# Minibinder design against a bacterial PadR domain protein

The target is a bacterial transcription regulator PadR N-terminal domain-containing protein.

Target sequence: MRISPQTIAVLNALQKSSKGWTHGYELSKVTGLKSGTLYPILVRLHDEGWLEAKWEPSREQGRPPRHLYRITAAGSSESKEILQLGEAKRRTQRLAYER

Starting binder sequence: HREAERMMQRVLKGMDDVAAKEKYTKAELKREVQKVFDLFDEFEGIINKLNPKDRELFMHHLQALKGMFWDIKDDKARQ

Predicted structure:
Amino acid sequence: MRISPQTIAVLNALQKSSKGWTHGYELSKVTGLKSGTLYPILVRLHDEGWLEAKWEPSREQGRPPRHLYRITAAGSSESKEILQLGEAKRRTQRLAYER
Amino acid sequence: HREAERMMQRVLKGMDDVAAKEKYTKAELKREVQKVFDLFDEFEGIINKLNPKDRELFMHHLQALKGMFWDIKDDKARQ
Repeated sequence: MRISPQTIAVLNALQKSSKGWTHGYELSKVTGLKSGTLYPILVRLHDEGWLEAKWEPSREQGRPPRHLYRITAAGSSESKEILQLGEAKRRTQRLAYER
Repeated sequence: HREAERMMQRVLKGMDDVAAKEKYTKAELKREVQKVFDLFDEFEGIINKLNPKDRELFMHHLQALKGMFWDIKDDKARQ
């Protein structure tokens, strides 16, 4: 599966979340991605089984619940492999670009 | 299905517009937040017309986006 740089950024952020759950606005701040880019990525990663999601109960009356996200074992393995391939690609592109 | 996806993109755009500005007066924030709440209502109206399976899916998305937007709204209100 082809993975965008933005998706890689999301996977990295989930990896760095100390085995904990994180929420969408936190991921948006950490990655710098707008919700319009971030949310579809989260949906796709969940559909692929690379992250899991659960509802956080409302913290106060009238406040809607939040979606929490955590990377799965499959997602962790795939993201590490993708990062290695991405690094190799950037090195090759850098050498080709250098005249 | 397509109408609901386009409406979701409009909602996401509205949320991002609120997030993009660093500072608001109280009156400005109230107006801009209300625009997004209106988009949520419009989205729900479209969702309610979908078949049960798609309705469940997009209602799930609507609730997730509301939760995220509440965090955005609270952050901007903190000043």

All structures here are predicted, and every binding outcome is computed from their interfaces rather than measured.

## 1. Positions 63 and 64

This design makes two mutations in the binder's third helix: Q to M at position 63 and A to V at position 64. Q63 rests against the target's W55, and A64 against its Y39.

The pair is predicted to boost binding and becomes the working design. M63 stays on W55, while V64 bridges the target's Y39, W55 and H67. Valine probably fills the space among these rings better than alanine, although either mutation could be contributing.

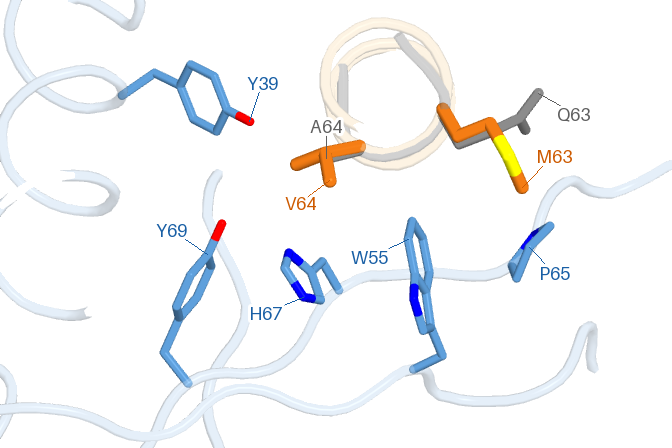
Q to M at position 63 and A to V at position 64, with old side chains gray, new ones orange and target residues, including Y39, W55 and H67, blue. Here and below, any dashes link polar atoms that lie close in one sampled model; the text follows the consensus of the predictions, so the two can differ.

## 2. Positions 16 and 67

The mutations are D to Q at position 16 and G to V at position 67. D16, in the first helix, lies against the target's K34 and hydrogen bonds to S35 and the backbone of S35 and G36. G67, in the third helix, grazes the target's P64 and P65.

Together they are predicted to diminish binding sharply, and no reliable bound arrangement emerges. Aspartate suits the exposed backbone NH groups at the start of a target helix, which neutral, longer glutamine may serve poorly. Valine could also crowd the prolines. Neither mutation is carried forward.

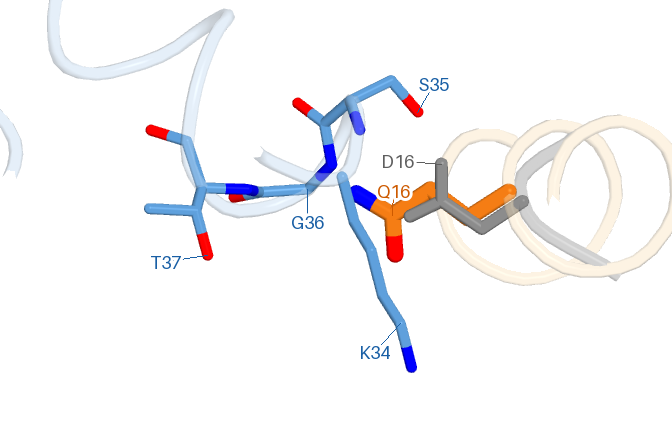
D to Q at position 16, overlaid on the earlier design's pose, beside the target's K34, S35, G36 and T37.

## 3. Positions 75 and 76

Near the end of the third helix, this design changes D to Y at position 75 and K to F at position 76. D75 touches and hydrogen bonds to the target's Y25, which K76 only brushes.

Predicted binding is essentially unchanged, so the working design stays. Y75 meets Y25 without the hydrogen bond, and F76 makes no consistent contact. Extra aromatic bulk seems to offer little at this edge.

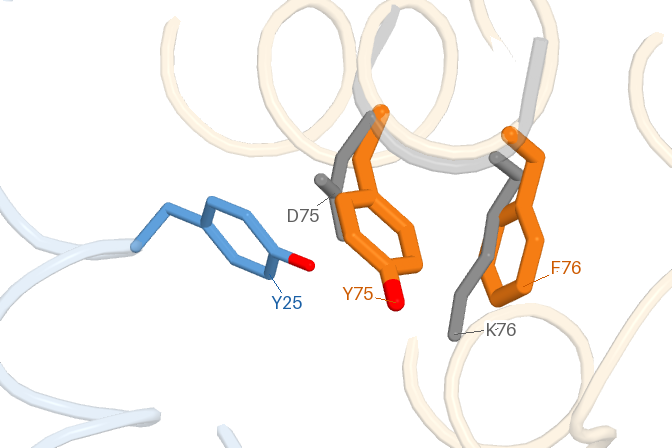
D to Y at position 75 and K to F at position 76, with the target's Y25.

## 4. Position 60

Here the mutation is H to F at position 60, where the third-helix histidine leans on the target's W55.

The swap is predicted to leave binding about level and is not kept. F60 touches both W55 and the target's H67, but the wider contact brings no clear benefit. Either ring appears adequate.

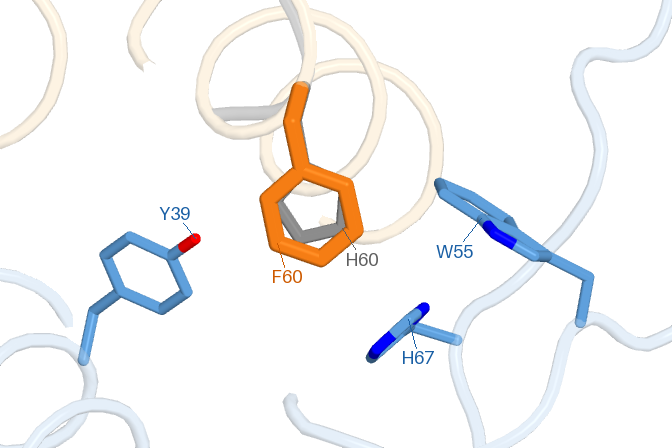
H to F at position 60, near the target's Y39, W55 and H67.

## 5. Positions 12 and 64

This design combines L to Y at position 12 with V to S at position 64. L12, in the first helix, covers the target's S35 and G36, while V64 sits among its Y39, W55 and H67.

The combination is predicted to diminish binding and is dropped. Y12 extends to the target's Y39 and P40, but the binder's D16 loses its hydrogen bond to the G36 backbone. S64 hydrogen bonds to H67 and keeps Y39 but no longer reaches W55. Lost nonpolar packing at 64 and a disturbed D16 are both plausible causes.

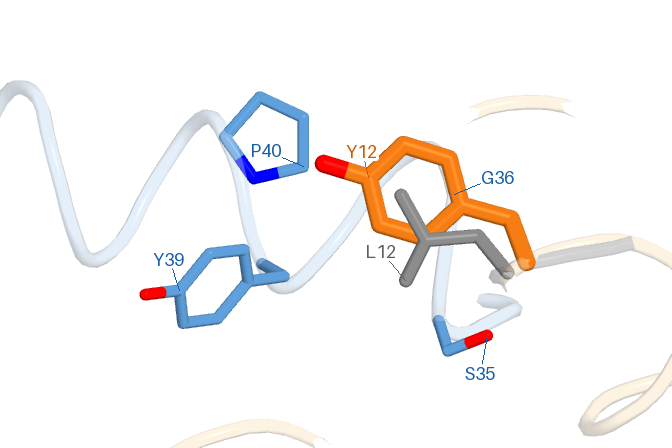
L to Y at position 12, with the target's S35, G36, Y39 and P40.

## 6. Position 55

The mutation is R to K at position 55, a third-helix site with no lasting contact with the target.

No appreciable change in binding is predicted, and R55 stays. Lysine keeps the positive charge and likewise sits outside the interface, which probably explains the result.

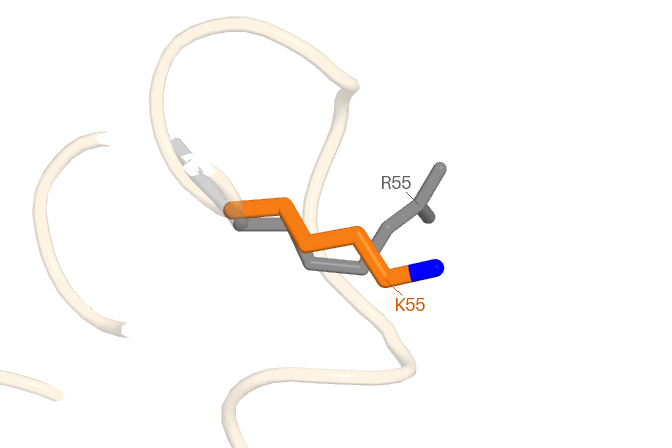
R to K at position 55, with no target residue close enough to draw.

## 7. Position 57

Also in the third helix, this design changes L to I at position 57. The leucine does not consistently touch the target.

Binding is predicted to hold steady, and the mutation is set aside. I57 does not engage the target either, so exchanging these similar nonpolar side chains presumably matters little.

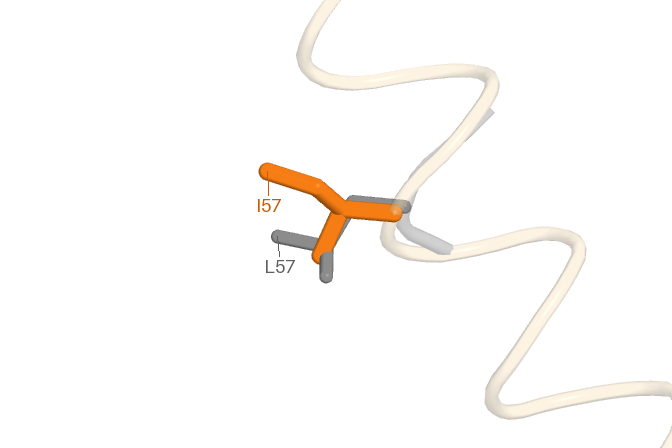
L to I at position 57, with no target residue within drawing range.

## 8. Positions 64 and 68

The mutations are V to L at position 64 and M to S at position 68. V64 contacts the target's Y39, W55 and H67, and M68, one helical turn along, lies over its G24 and Y25.

This pair is predicted to diminish binding greatly and is discarded. The binder's placement becomes too uncertain to assign contacts. Leucine may not fit where valine does, and serine gives up methionine's long nonpolar reach, but their effects cannot be separated.

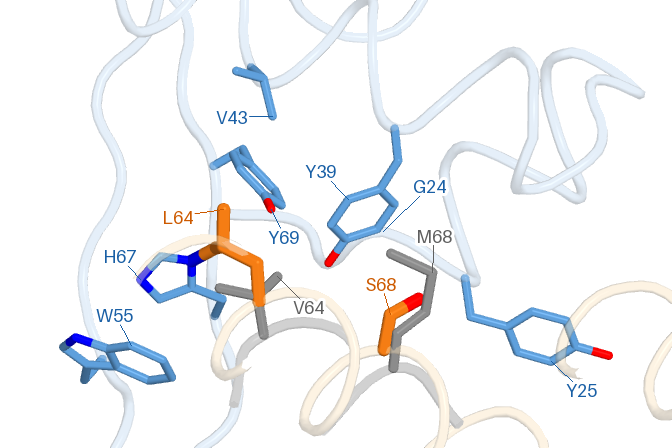
V to L at position 64 and M to S at position 68, among target residues including G24, Y25, Y39, W55 and H67.

## 9. Position 63

This design changes M to R at position 63, where the methionine lies against the target's W55.

The prediction shows binding largely unaffected, so M63 is retained. Arginine also rests on W55, probably because any of these long side chains can lie along its ring. This tolerance hints that V64 matters more in design 1, though it does not prove it.

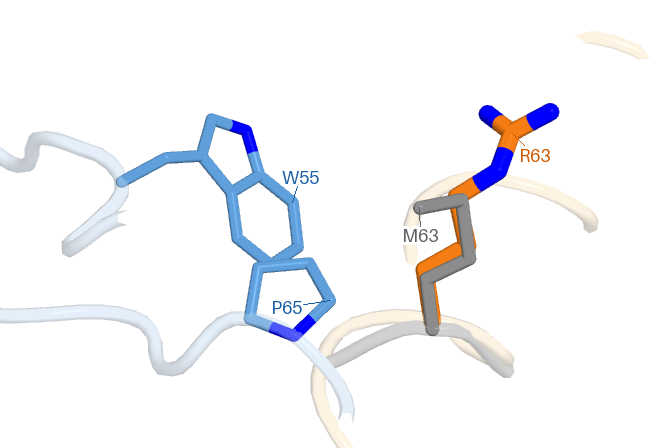
M to R at position 63, beside the target's W55 and P65.

## 10. Position 72

The mutation is I to T at position 72, a third-helix residue touching the target's Y25.

It is predicted to make little difference to binding and is not adopted. T72 still meets Y25, although the binder's M68 loses touch with that ring. Threonine is branched like isoleucine and apparently suffices despite being smaller and more polar.

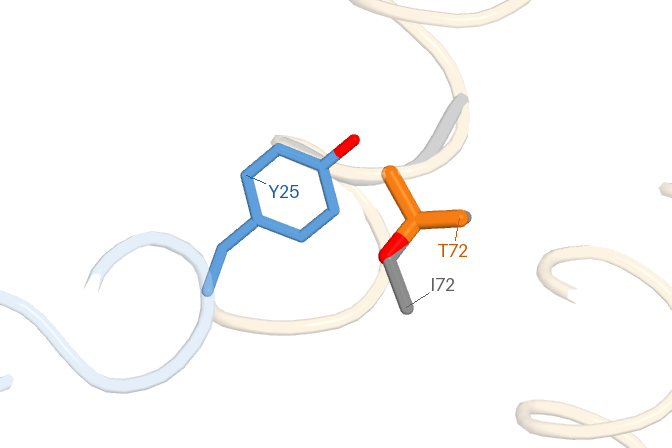
I to T at position 72, next to the target's Y25.

## 11. Positions 64 and 72

This design pairs V to S at position 64 with I to F at position 72. V64 spans the target's Y39, W55 and H67, and I72 meets its Y25.

The mutations are predicted to diminish binding by a large margin, and both are rejected. S64 again keeps Y39 and hydrogen bonds to H67 while losing W55. F72 touches Y25, but the binder's M68 no longer does. Both designs containing S64 decline, suggesting that its hydrogen bond does not replace valine's packing, although the bulky F72 may share the blame.

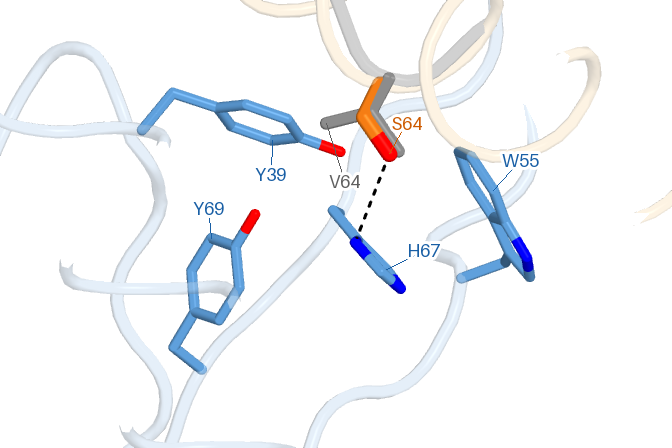
V to S at position 64, with the target's Y39, W55, H67 and Y69.

## 12. Positions 65 and 70

The mutations, both in the third helix, are L to P at position 65 and W to F at position 70. L65 contacts the target's Y39, and W70 lies against its loop residues R63 and P64.

The pair is predicted to diminish binding, so the working design stands. Both new residues keep the same partners, and the contacts alone do not explain the decline. Proline may strain the helix, or the smaller ring may cover the loop less well.

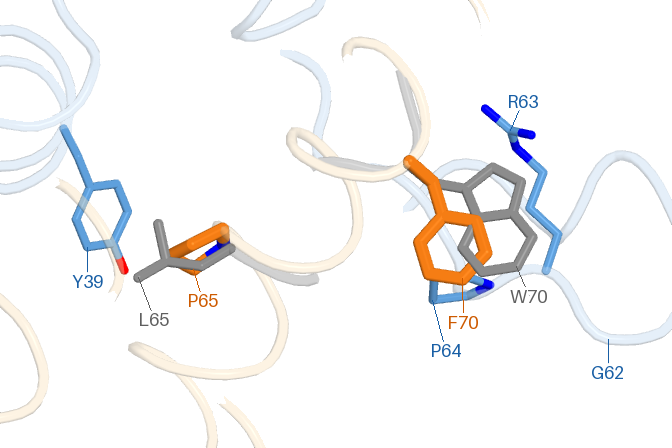
L to P at position 65 and W to F at position 70, with the target's Y39, G62, R63 and P64.

## 13. Positions 61 and 67

This design changes H to I at position 61 and G to I at position 67. H61, in the third helix, touches and hydrogen bonds to the target's Y39. G67 sits just within reach of its P64 and P65.

These mutations are predicted to diminish binding severely and are left behind. The complex has no dependable geometry. Isoleucine cannot make histidine's hydrogen bond, and at 67 it adds branching close to the backbone, as valine does in design 2. Either could be responsible.

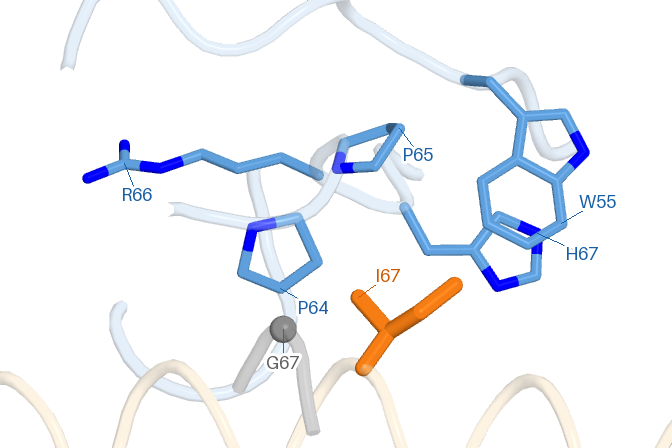
G to I at position 67, near the target's W55, P64, P65, R66 and H67.

## 14. Position 75

The mutation is D to A at position 75, where the aspartate contacts and hydrogen bonds to the target's Y25.

Predicted binding stays much the same, and D75 remains. Alanine still touches Y25 but cannot form the side-chain hydrogen bond. As design 3 also suggests, that bond appears dispensable.

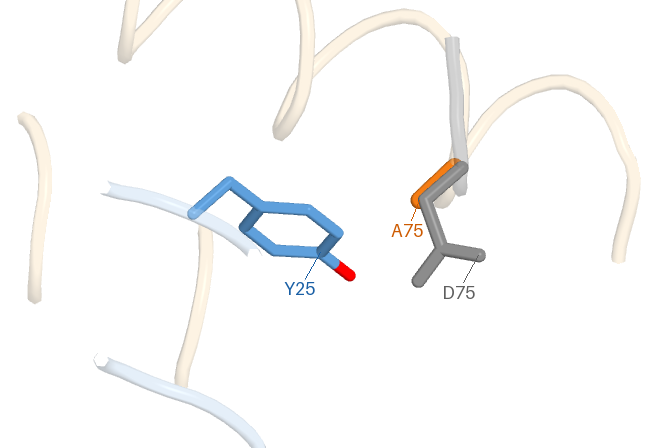
D to A at position 75, beside the target's Y25.

## 15. Positions 16 and 71

This design changes D to W at position 16 and D to W at position 71. D16 hydrogen bonds to the target's S35 and G36. D71, in the third helix, forms salt bridges with the target's R63 and R66, hydrogen bonds to its H23 and touches its Y25.

The double mutation is predicted to diminish binding steeply, leaving no trustworthy model of the complex, and is not retained. Large, neutral rings probably suit neither polar site, but the cost cannot be divided between them.

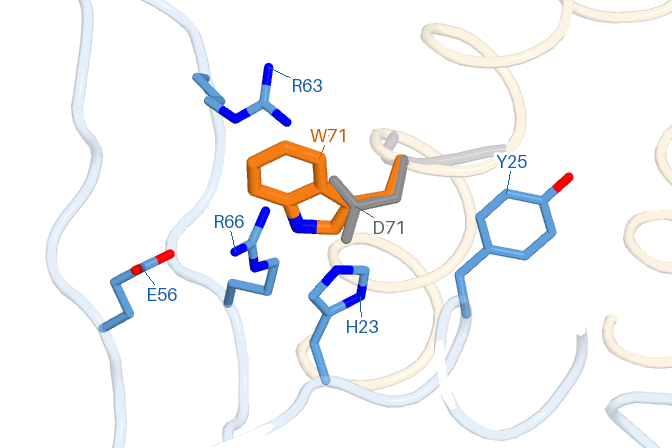
D to W at position 71, overlaid on the earlier design's pose, with target residues including H23, Y25, R63 and R66.

## 16. Position 67

The mutation is G to F at position 67, where the glycine makes only glancing contact with the target's P64 and P65.

On its own, it is predicted to diminish binding, so G67 stays. F67 presses against both prolines and the target's W55, yet the added contact does not help. Glycine probably lets the helix approach this loop closely, which would also fit the results with valine and isoleucine.

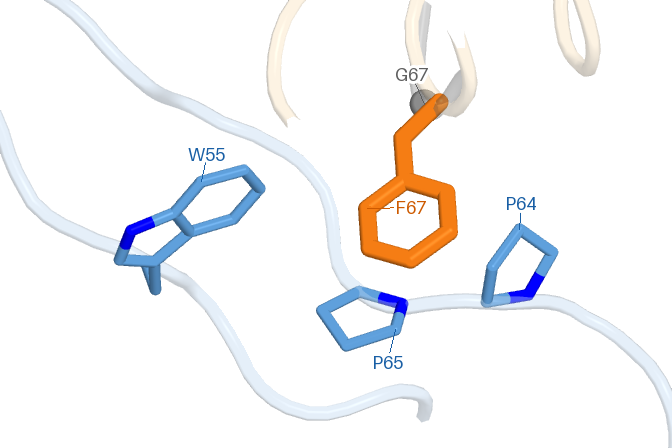
G to F at position 67, with the target's W55, P64 and P65.

## 17. Position 1

This design changes H to N at position 1, in the loop at the binder's N terminus. H1 has no regular contact with the target.

The mutation is predicted to boost binding and joins the working design. N1 does not engage the target either. The binder's M63 now touches the target's P65, but that also happens in design 10 without benefit, so the contacts leave the gain unexplained.

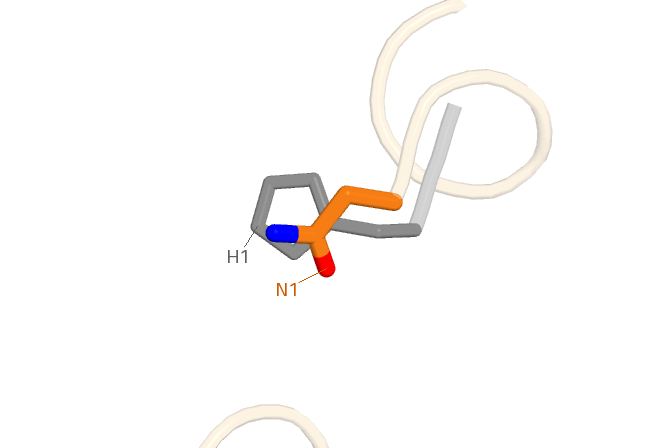
H to N at position 1, with no target residue near enough to show.

## 18. Position 76

The mutation is K to H at position 76, where the lysine skims the target's Y25.

Binding is predicted to remain about the same, and K76 is kept. Histidine makes equally faint contact, so the position probably lies too far out to matter much.

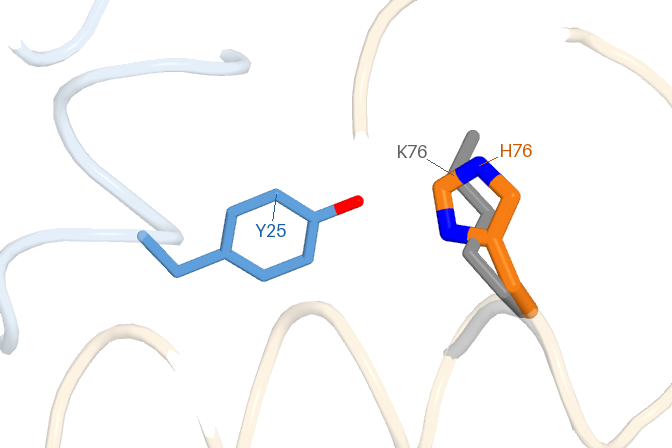
K to H at position 76, near the target's Y25.

## The final design and what the target wants

The best design comes from design 17 and is predicted to bind far better than the start, with a confidently modelled interface. It carries H to N at position 1, Q to M at position 63 and A to V at position 64.

Final binder sequence: NREAERMMQRVLKGMDDVAAKEKYTKAELKREVQKVFDLFDEFEGIINKLNPKDRELFMHHLMVLKGMFWDIKDDKARQ

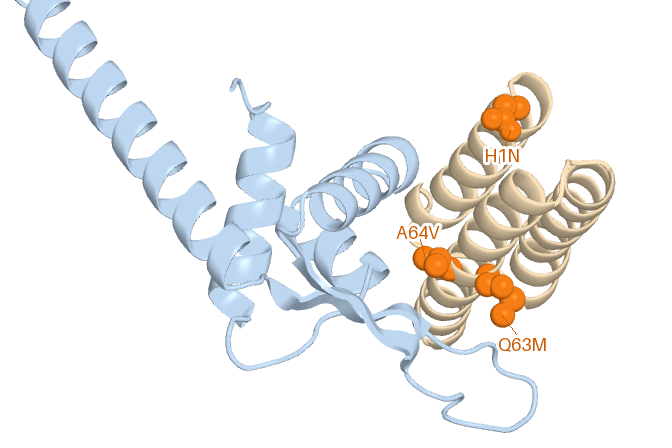
The whole final complex, with the target pale blue, the binder pale orange and side chains that differ from the start as orange spheres.

The predictions favor a compact nonpolar side chain at binder position 64, with valine fitting among the target's Y39, W55 and H67, and a glycine at 67 beside the target's P64 and P65. They also favor keeping the binder's D16 against the target's S35 and G36, and its D71 against the target's R63 and R66. Around these, the binder's L12 covers S35 and G36, H61 and L65 meet Y39, M68 lies over G24 and Y25, and W70 rests on the R63 and P64 loop. Apart from G67, the case for each of these residues rests on paired mutations.

Binder positions 55, 57, 60, 63, 72, 75 and 76 accept at least some substitutions with little predicted effect. The predictions argue against bulk at 67 and, less directly, against serine or leucine at 64, proline within the third helix, and replacing the aspartates at 16 and 71.